The target is an RNA polymerase sigma subunit from Myxococcota, possibly just one domain of it. Sigma factors direct bacterial RNA polymerase to promoters. The binding site is a mostly helical surface where nonpolar side chains lie among charged ones.

Target sequence: MAIIADGVNEEQVRRADFRALFRSHFRFVCVTLRRLGVRDSDVEDVAQEVFVSVHRKLDSYDATRPLELWLFGFCLRTASTYRRLARHTRLVHEETDVEIAHSEPLADDQIAAEQNRRMVLAALDAIDNDRRAVFVMHDLNEFPASQIAEMLALPVNTVYSRLRLAREEFRKAVFRIRAAQGSR

Starting minibinder, 94 residues: MAEDDSYKGLLRFIDILREYYDEYLSDSSPSEPLRRVFEVLKEDEIRNKDELREVIVRLLADGSLSKLTPEERNVLDGFLNVVFGMPIEELRRR

All complexes here are models, and every binding outcome is predicted from them rather than measured. Each step makes substitutions in the current lead, initially the starting minibinder, and is compared with it.

It seems that the p.Tyr20Phe/p.Asn74Ser variant binds more strongly than the starting design, according to the prediction. In binder helix 1, Phe20 gives up tyrosine's hydrogen bond to target Arg178 but still nestles against Met119, Val174, Phe175 and Arg178, a largely nonpolar patch suited to a ring. In helix 4, the smaller Ser74 stays against target Ala112 and Ala113 and adds hydrogen bonding to Asn116. Either substitution could be responsible, and both are carried forward.

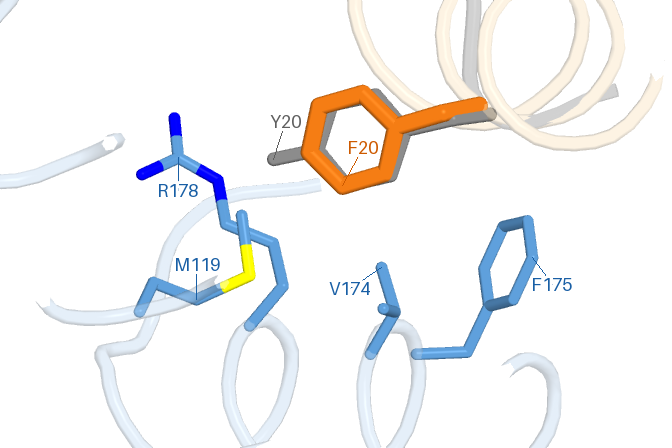
p.Tyr20Phe beside target Met119, Val174, Phe175 and Arg178, with the old side chain gray, the new one orange and target residues blue. These views use one predicted model apiece and draw its polar contacts as dashes; the text follows the consensus of the predictions, so the two can differ.

Next is p.Lys8Glu/p.Pro70Ser/p.Phe79Trp/p.Val83Leu, and predicted binding improves. In helix 4, Trp79 keeps phenylalanine's contacts with target Met119 and Val120, and its larger ring also reaches Phe170 and Val174, plausibly burying more nonpolar surface. Leu83 preserves a backbone hydrogen bond to target Arg35, while Glu8 and Ser70 only graze target Arg167 and Asp109, respectively. Elsewhere, binder Arg12 gains a salt bridge to target Glu168, and Ser74 loses its backbone hydrogen bond to Asn116. No substitution can be credited alone, and all four enter the current lead.

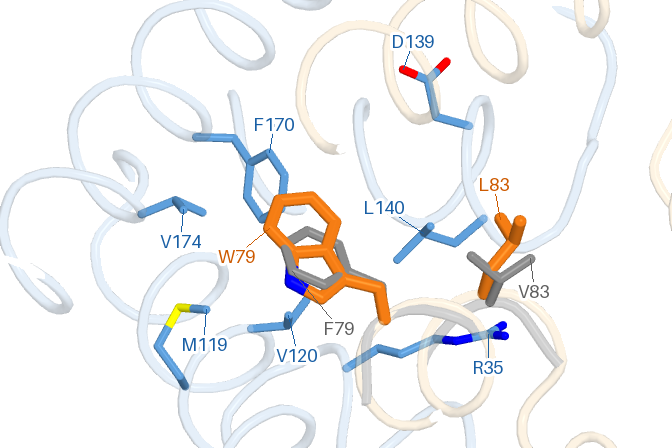
p.Phe79Trp/p.Val83Leu with target Arg35, Met119, Val120, Phe170 and Val174.

So, p.Phe13Leu/p.Asn48Tyr/p.Lys49Arg/p.Trp79Val versus the current lead: the variant is predicted to bind far more weakly and is dropped. It has no reliable modeled placement, so only the old contacts offer clues. Binder Phe13 and Trp79 both touched target Phe170, and smaller replacements may leave a gap. Lys49, in helix 3, hydrogen-bonded to the target backbone at Leu140, with the loop residue Asn48 skimming Glu142. Arginine and tyrosine may fit poorly there.

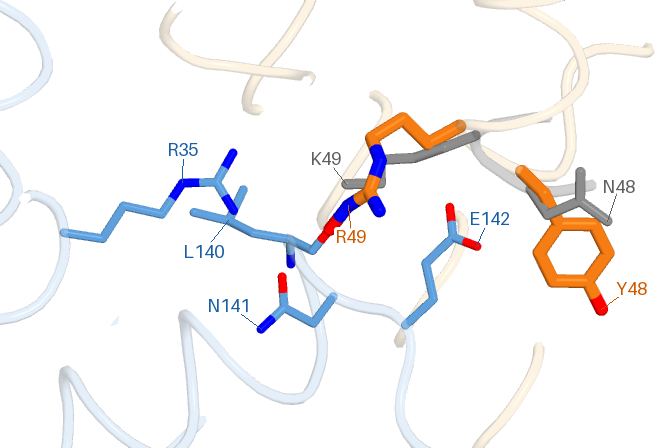
p.Asn48Tyr/p.Lys49Arg near target Arg35, Leu140, Asn141 and Glu142.

With p.Glu23Trp/p.Lys49Met, the binder likely ranks below the current lead in predicted affinity. Trp23 extends helix 1's contact from target Phe175 to Arg178 and Ala179. Met49 removes a positive charge near target Arg35 and keeps the backbone hydrogen bond to Glu142, but loses lysine's bond to Leu140 and its packing against Glu142. Binder Arg12 also loses its salt bridge. These losses may outweigh the added surface, and neither substitution is kept.

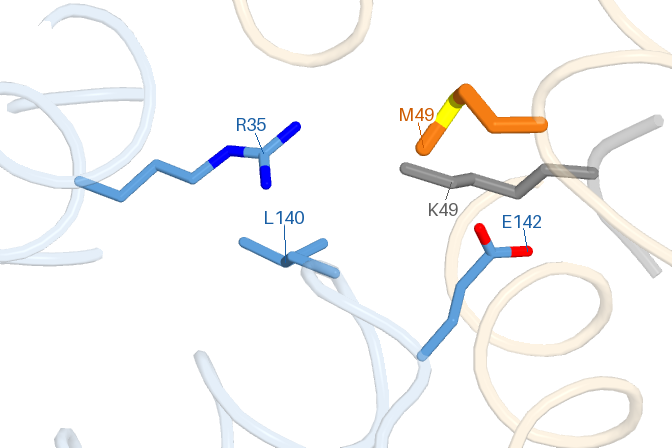
p.Lys49Met with target Arg35, Leu140 and Glu142.

The p.Ser6Glu/p.Ser74Ile variant appears, by prediction, to bind far more weakly and is set aside. Its position on the target is uncertain. Binder Ser6 lay against target Glu142, where another glutamate could be repelled. Ser74 sat close to target Ala112 and Ala113, which may leave little room for branched isoleucine.

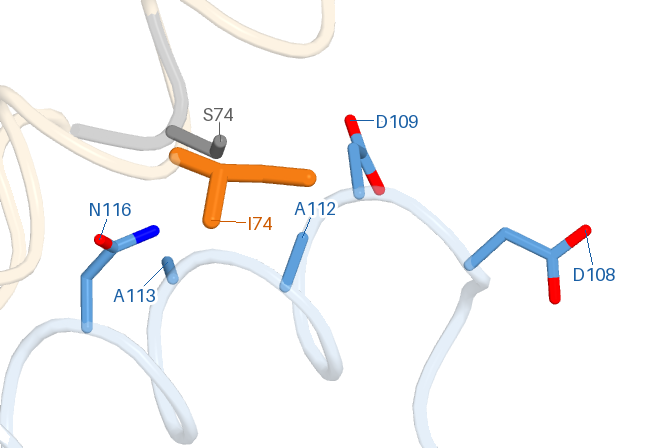
p.Ser74Ile overlaid on the earlier pose, near target Ala112, Ala113 and Asn116.

For p.Glu8Asp/p.Leu83Asn, predicted binding worsens sharply, with no dependable complex, and the current lead stays. The contacts explain little: binder Glu8 only brushed target Arg167, and Leu83 bonded to Arg35 through its backbone. Asparagine might unsettle helix 4, which accommodates nonpolar valine or leucine here.

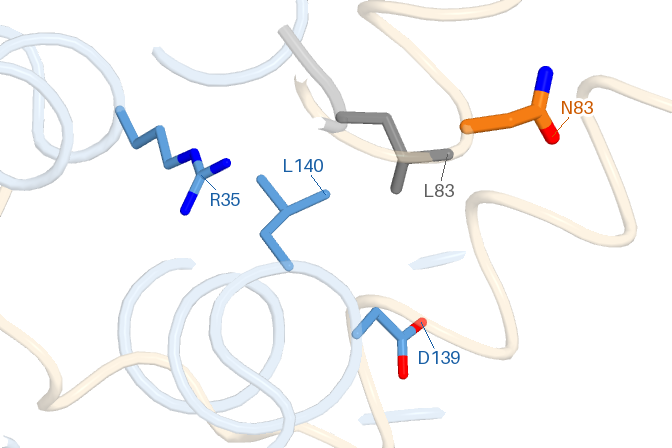
p.Leu83Asn overlaid on the earlier pose, near target Arg35, Asp139 and Leu140.

Set p.Ile16Ala/p.Gly78Glu against the current lead, and the variant is expected to bind far more weakly. It finds no convincing placement and is discarded. In helix 1, Ile16 rested against target Phe170 and Arg171, a space alanine probably cannot fill. In helix 4, Gly78 lightly touched target Ala113, Asn116 and Arg117, so glutamate could crowd the interface despite the nearby positive charge.

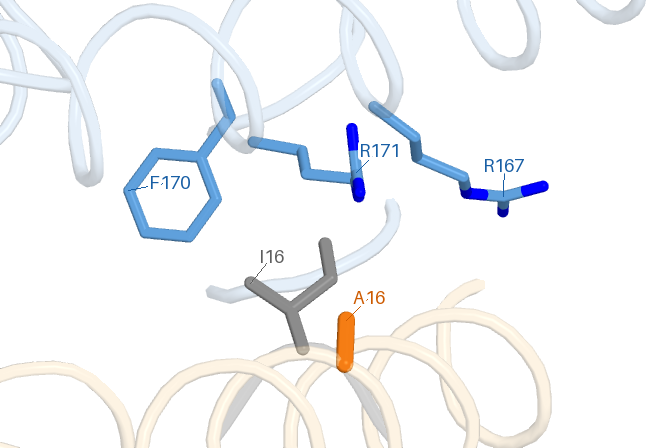
p.Ile16Ala overlaid on the earlier pose, with target Arg167, Phe170 and Arg171.

With p.Glu19Leu/p.Phe84Arg, the binder likely falls far below the current lead in predicted affinity and is not kept. The modeled arrangement is unreliable. Binder Glu19 touched target Phe175 and formed a salt bridge with Arg171, which leucine cannot make. Phe84 lay at the fringe of target Arg35, so arginine could introduce repulsion or disturb the binder's own packing.

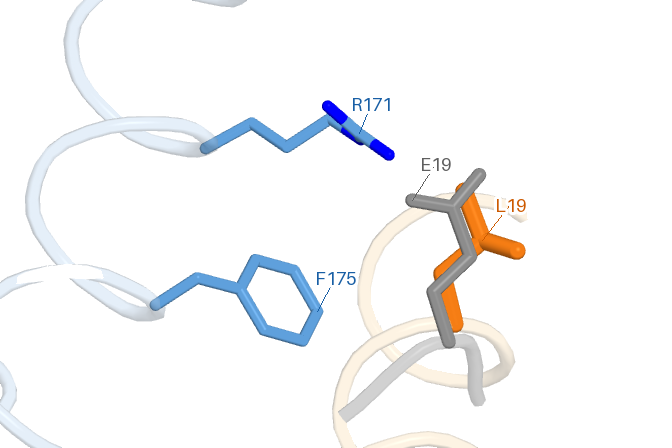
p.Glu19Leu overlaid on the earlier pose, beside target Arg171 and Phe175.

It seems that p.Phe20Tyr/p.Glu90Phe binds about as strongly as the current lead in the models, so it is not adopted. Tyr20 regains the hydrogen bond to target Arg178 but loses contact with Phe175. In helix 5, Glu90 only grazed target Arg27, and Phe90 finds no consistent partner. Binder Ser74 recovers its backbone bond to target Asn116, without evident benefit.

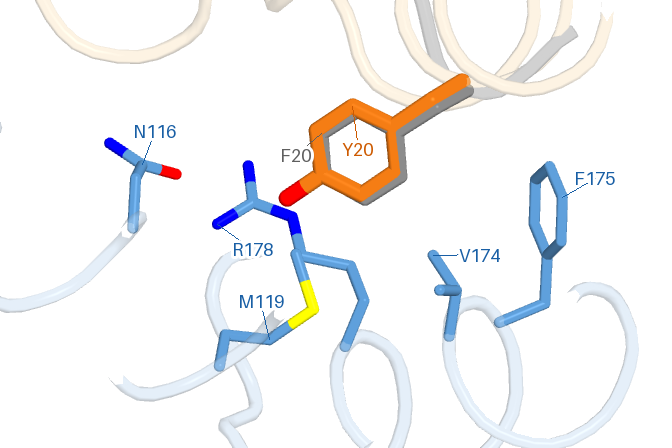
p.Phe20Tyr with target Met119, Val174, Phe175 and Arg178.

Next comes p.Glu8Lys/p.Arg12Lys/p.Lys49Pro/p.Ser74Glu: predicted binding worsens greatly, and the set is dropped. Without a trustworthy complex, the causes remain inferred. Proline lacks both the side-chain amine and the backbone NH that Lys49 could offer target Leu140 and Glu142, and may distort helix 3. Glu74 brings bulk and charge to the target's alanine pair. Lys8 restores a positive charge near target Arg167, and Lys12 may not reach Glu168.

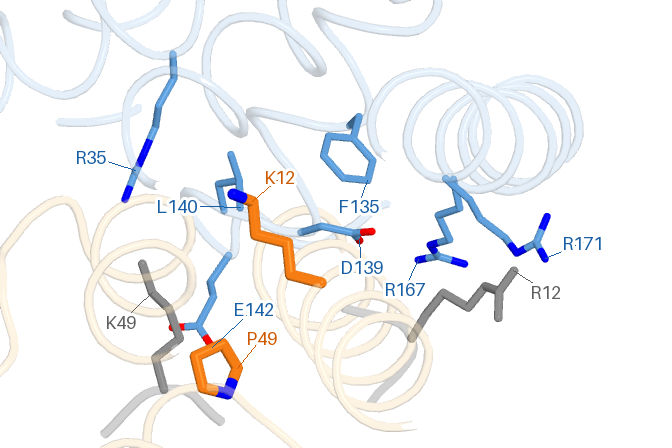
p.Arg12Lys/p.Lys49Pro overlaid on the earlier pose, with target Arg35, Leu140, Glu142, Arg167 and Arg171.

So, p.Ser6Ala/p.Phe20Tyr/p.Tyr24Phe/p.Trp79Phe versus the current lead: predicted binding is about the same, and the lead stays. Ala6 still meets target Glu142, Tyr20 adds a hydrogen bond to Arg178, and Phe24 adds Ala179 to its contacts with Phe175 and Arg178. Phe79 loses target Phe170 but holds Met119, Val120 and Val174. These aromatic exchanges preserve most packing, and tryptophan appears dispensable in this combination.

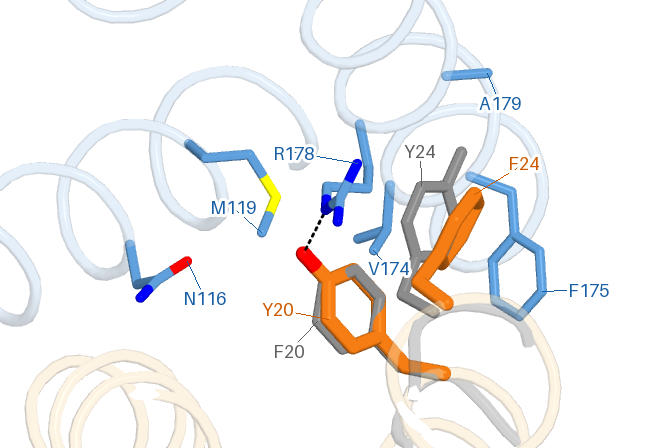
p.Phe20Tyr/p.Tyr24Phe with target Met119, Val174, Phe175, Arg178 and Ala179.

With p.Gly9Leu/p.Ser70Tyr, the binder likely ranks below the current lead in predicted affinity and is passed over. Both positions previously made only glancing contact. Leu9 now presses against target His138, Asp139 and Glu142. Tyr70 lies against target Asp108, Asp109 and Ala112, hydrogen-bonding to the aspartates' backbone. Meanwhile, binder Arg12 loses its salt bridge and Ser74 loses contact with target Ala113. Greasy bulk beside acidic residues may cost more than the new contacts return.

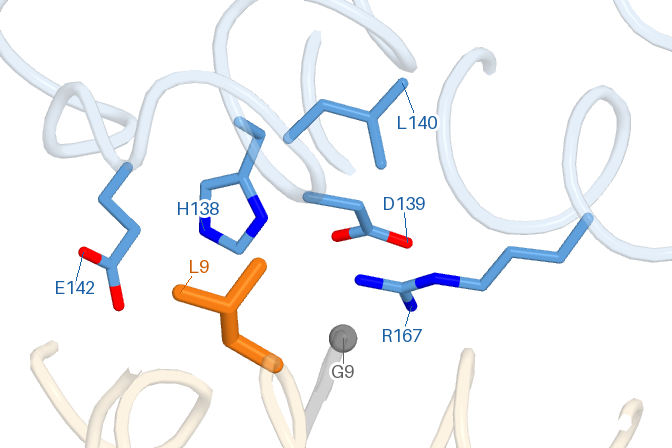
p.Gly9Leu beside target His138, Asp139 and Glu142.

The p.Gly9His/p.Arg12Lys variant seems to match the current lead in predicted binding and does not replace it. His9 meets the same target residues as Leu9 did, but its polar ring hydrogen-bonds to Glu142. Lys12 keeps contact with target Arg167, losing both the Glu168 salt bridge and the unfavorable proximity to Arg171. Gains and losses may cancel, and that bridge appears not to be essential.

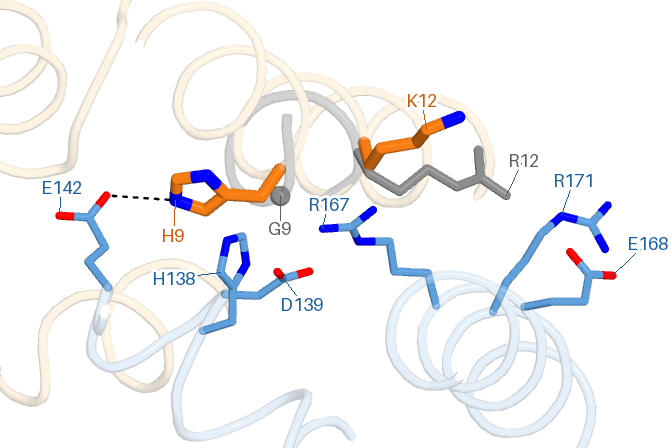
p.Gly9His/p.Arg12Lys with target His138, Asp139, Glu142, Arg167, Glu168 and Arg171.

For p.Ser6Ala/p.Phe20Tyr, predicted binding holds, and the current lead is retained. Ala6 only brushes target Glu142 and His138, while Tyr20 keeps phenylalanine's contacts without bonding to Arg178. Either ring seems to serve at binder position 20, suggesting that the first step's gain may owe more to Ser74, though that substitution is not tested alone.

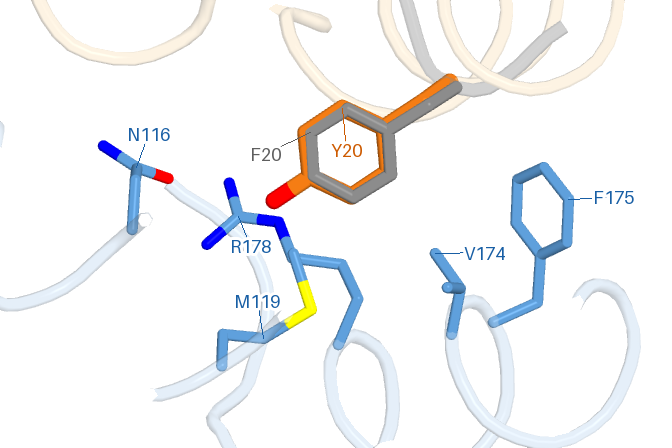
p.Phe20Tyr among target Met119, Val174, Phe175 and Arg178.

Compare p.Asp5Glu/p.Arg12Glu/p.Phe13Met/p.Glu19Pro with the current lead: the variant is predicted to bind more weakly and is rejected. The binder shifts on the target. Glu5 loses aspartate's hydrogen bonds to target His138 and Tyr160, Glu12 loses the bridge to Glu168, and Met13 no longer holds Phe170. Pro19 touches target Phe170, Arg171 and Val174, but forfeits the Arg171 salt bridge and may bend helix 1. Binder Ile16 and Phe20 also lose packing, which a new bridge from binder Asp15 to target Arg167 apparently cannot offset.

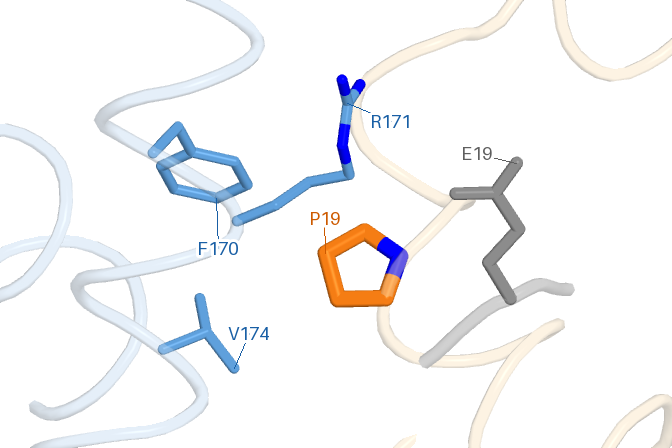
p.Glu19Pro near target Phe170, Arg171 and Val174, with the old binder overlaid on the new pose.

The best design overall comes from the second step and carries p.Lys8Glu/p.Tyr20Phe/p.Pro70Ser/p.Asn74Ser/p.Phe79Trp/p.Val83Leu. It is predicted to bind far better than the start, with a confidently modeled interface.

Final sequence: MAEDDSYEGLLRFIDILREFYDEYLSDSSPSEPLRRVFEVLKEDEIRNKDELREVIVRLLADGSLSKLTSEERSVLDGWLNVLFGMPIEELRRR

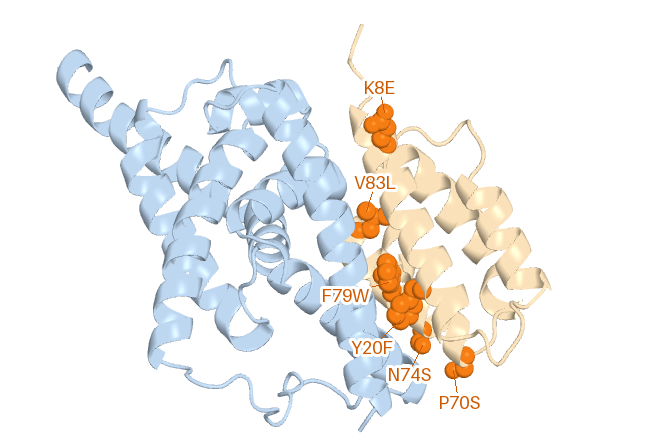
The whole final complex, with the target pale blue, the binder pale orange and side chains that differ from the start as orange spheres.

For this target, the predictions favor a nonpolar core supplied by binder helices 1 and 4. That means Phe13 and Ile16 against target Phe170, aromatic rings at 20 and 24 against Phe175 and Arg178, tryptophan or phenylalanine at 79 against Met119, Val120 and Val174, and Val82 against Val120 and Leu121.

Around that core, they favor binder Asp5 bonding to target His138 and Tyr160, Glu19 pairing with Arg171, and Lys49 engaging Leu140 and Glu142. Small side chains suit binder positions 6 and 74, and nonpolar Leu83 accompanies backbone bonding from 82 and 83 to target Arg35.

Because substitutions come in groups, the cautions are inferences. The predictions discourage shrinking the core side chains, crowding binder positions 74 and 78, putting proline in contact helices, and placing greasy bulk or like charges beside the target's charged residues. Extra contacts alone do not ensure better predicted binding.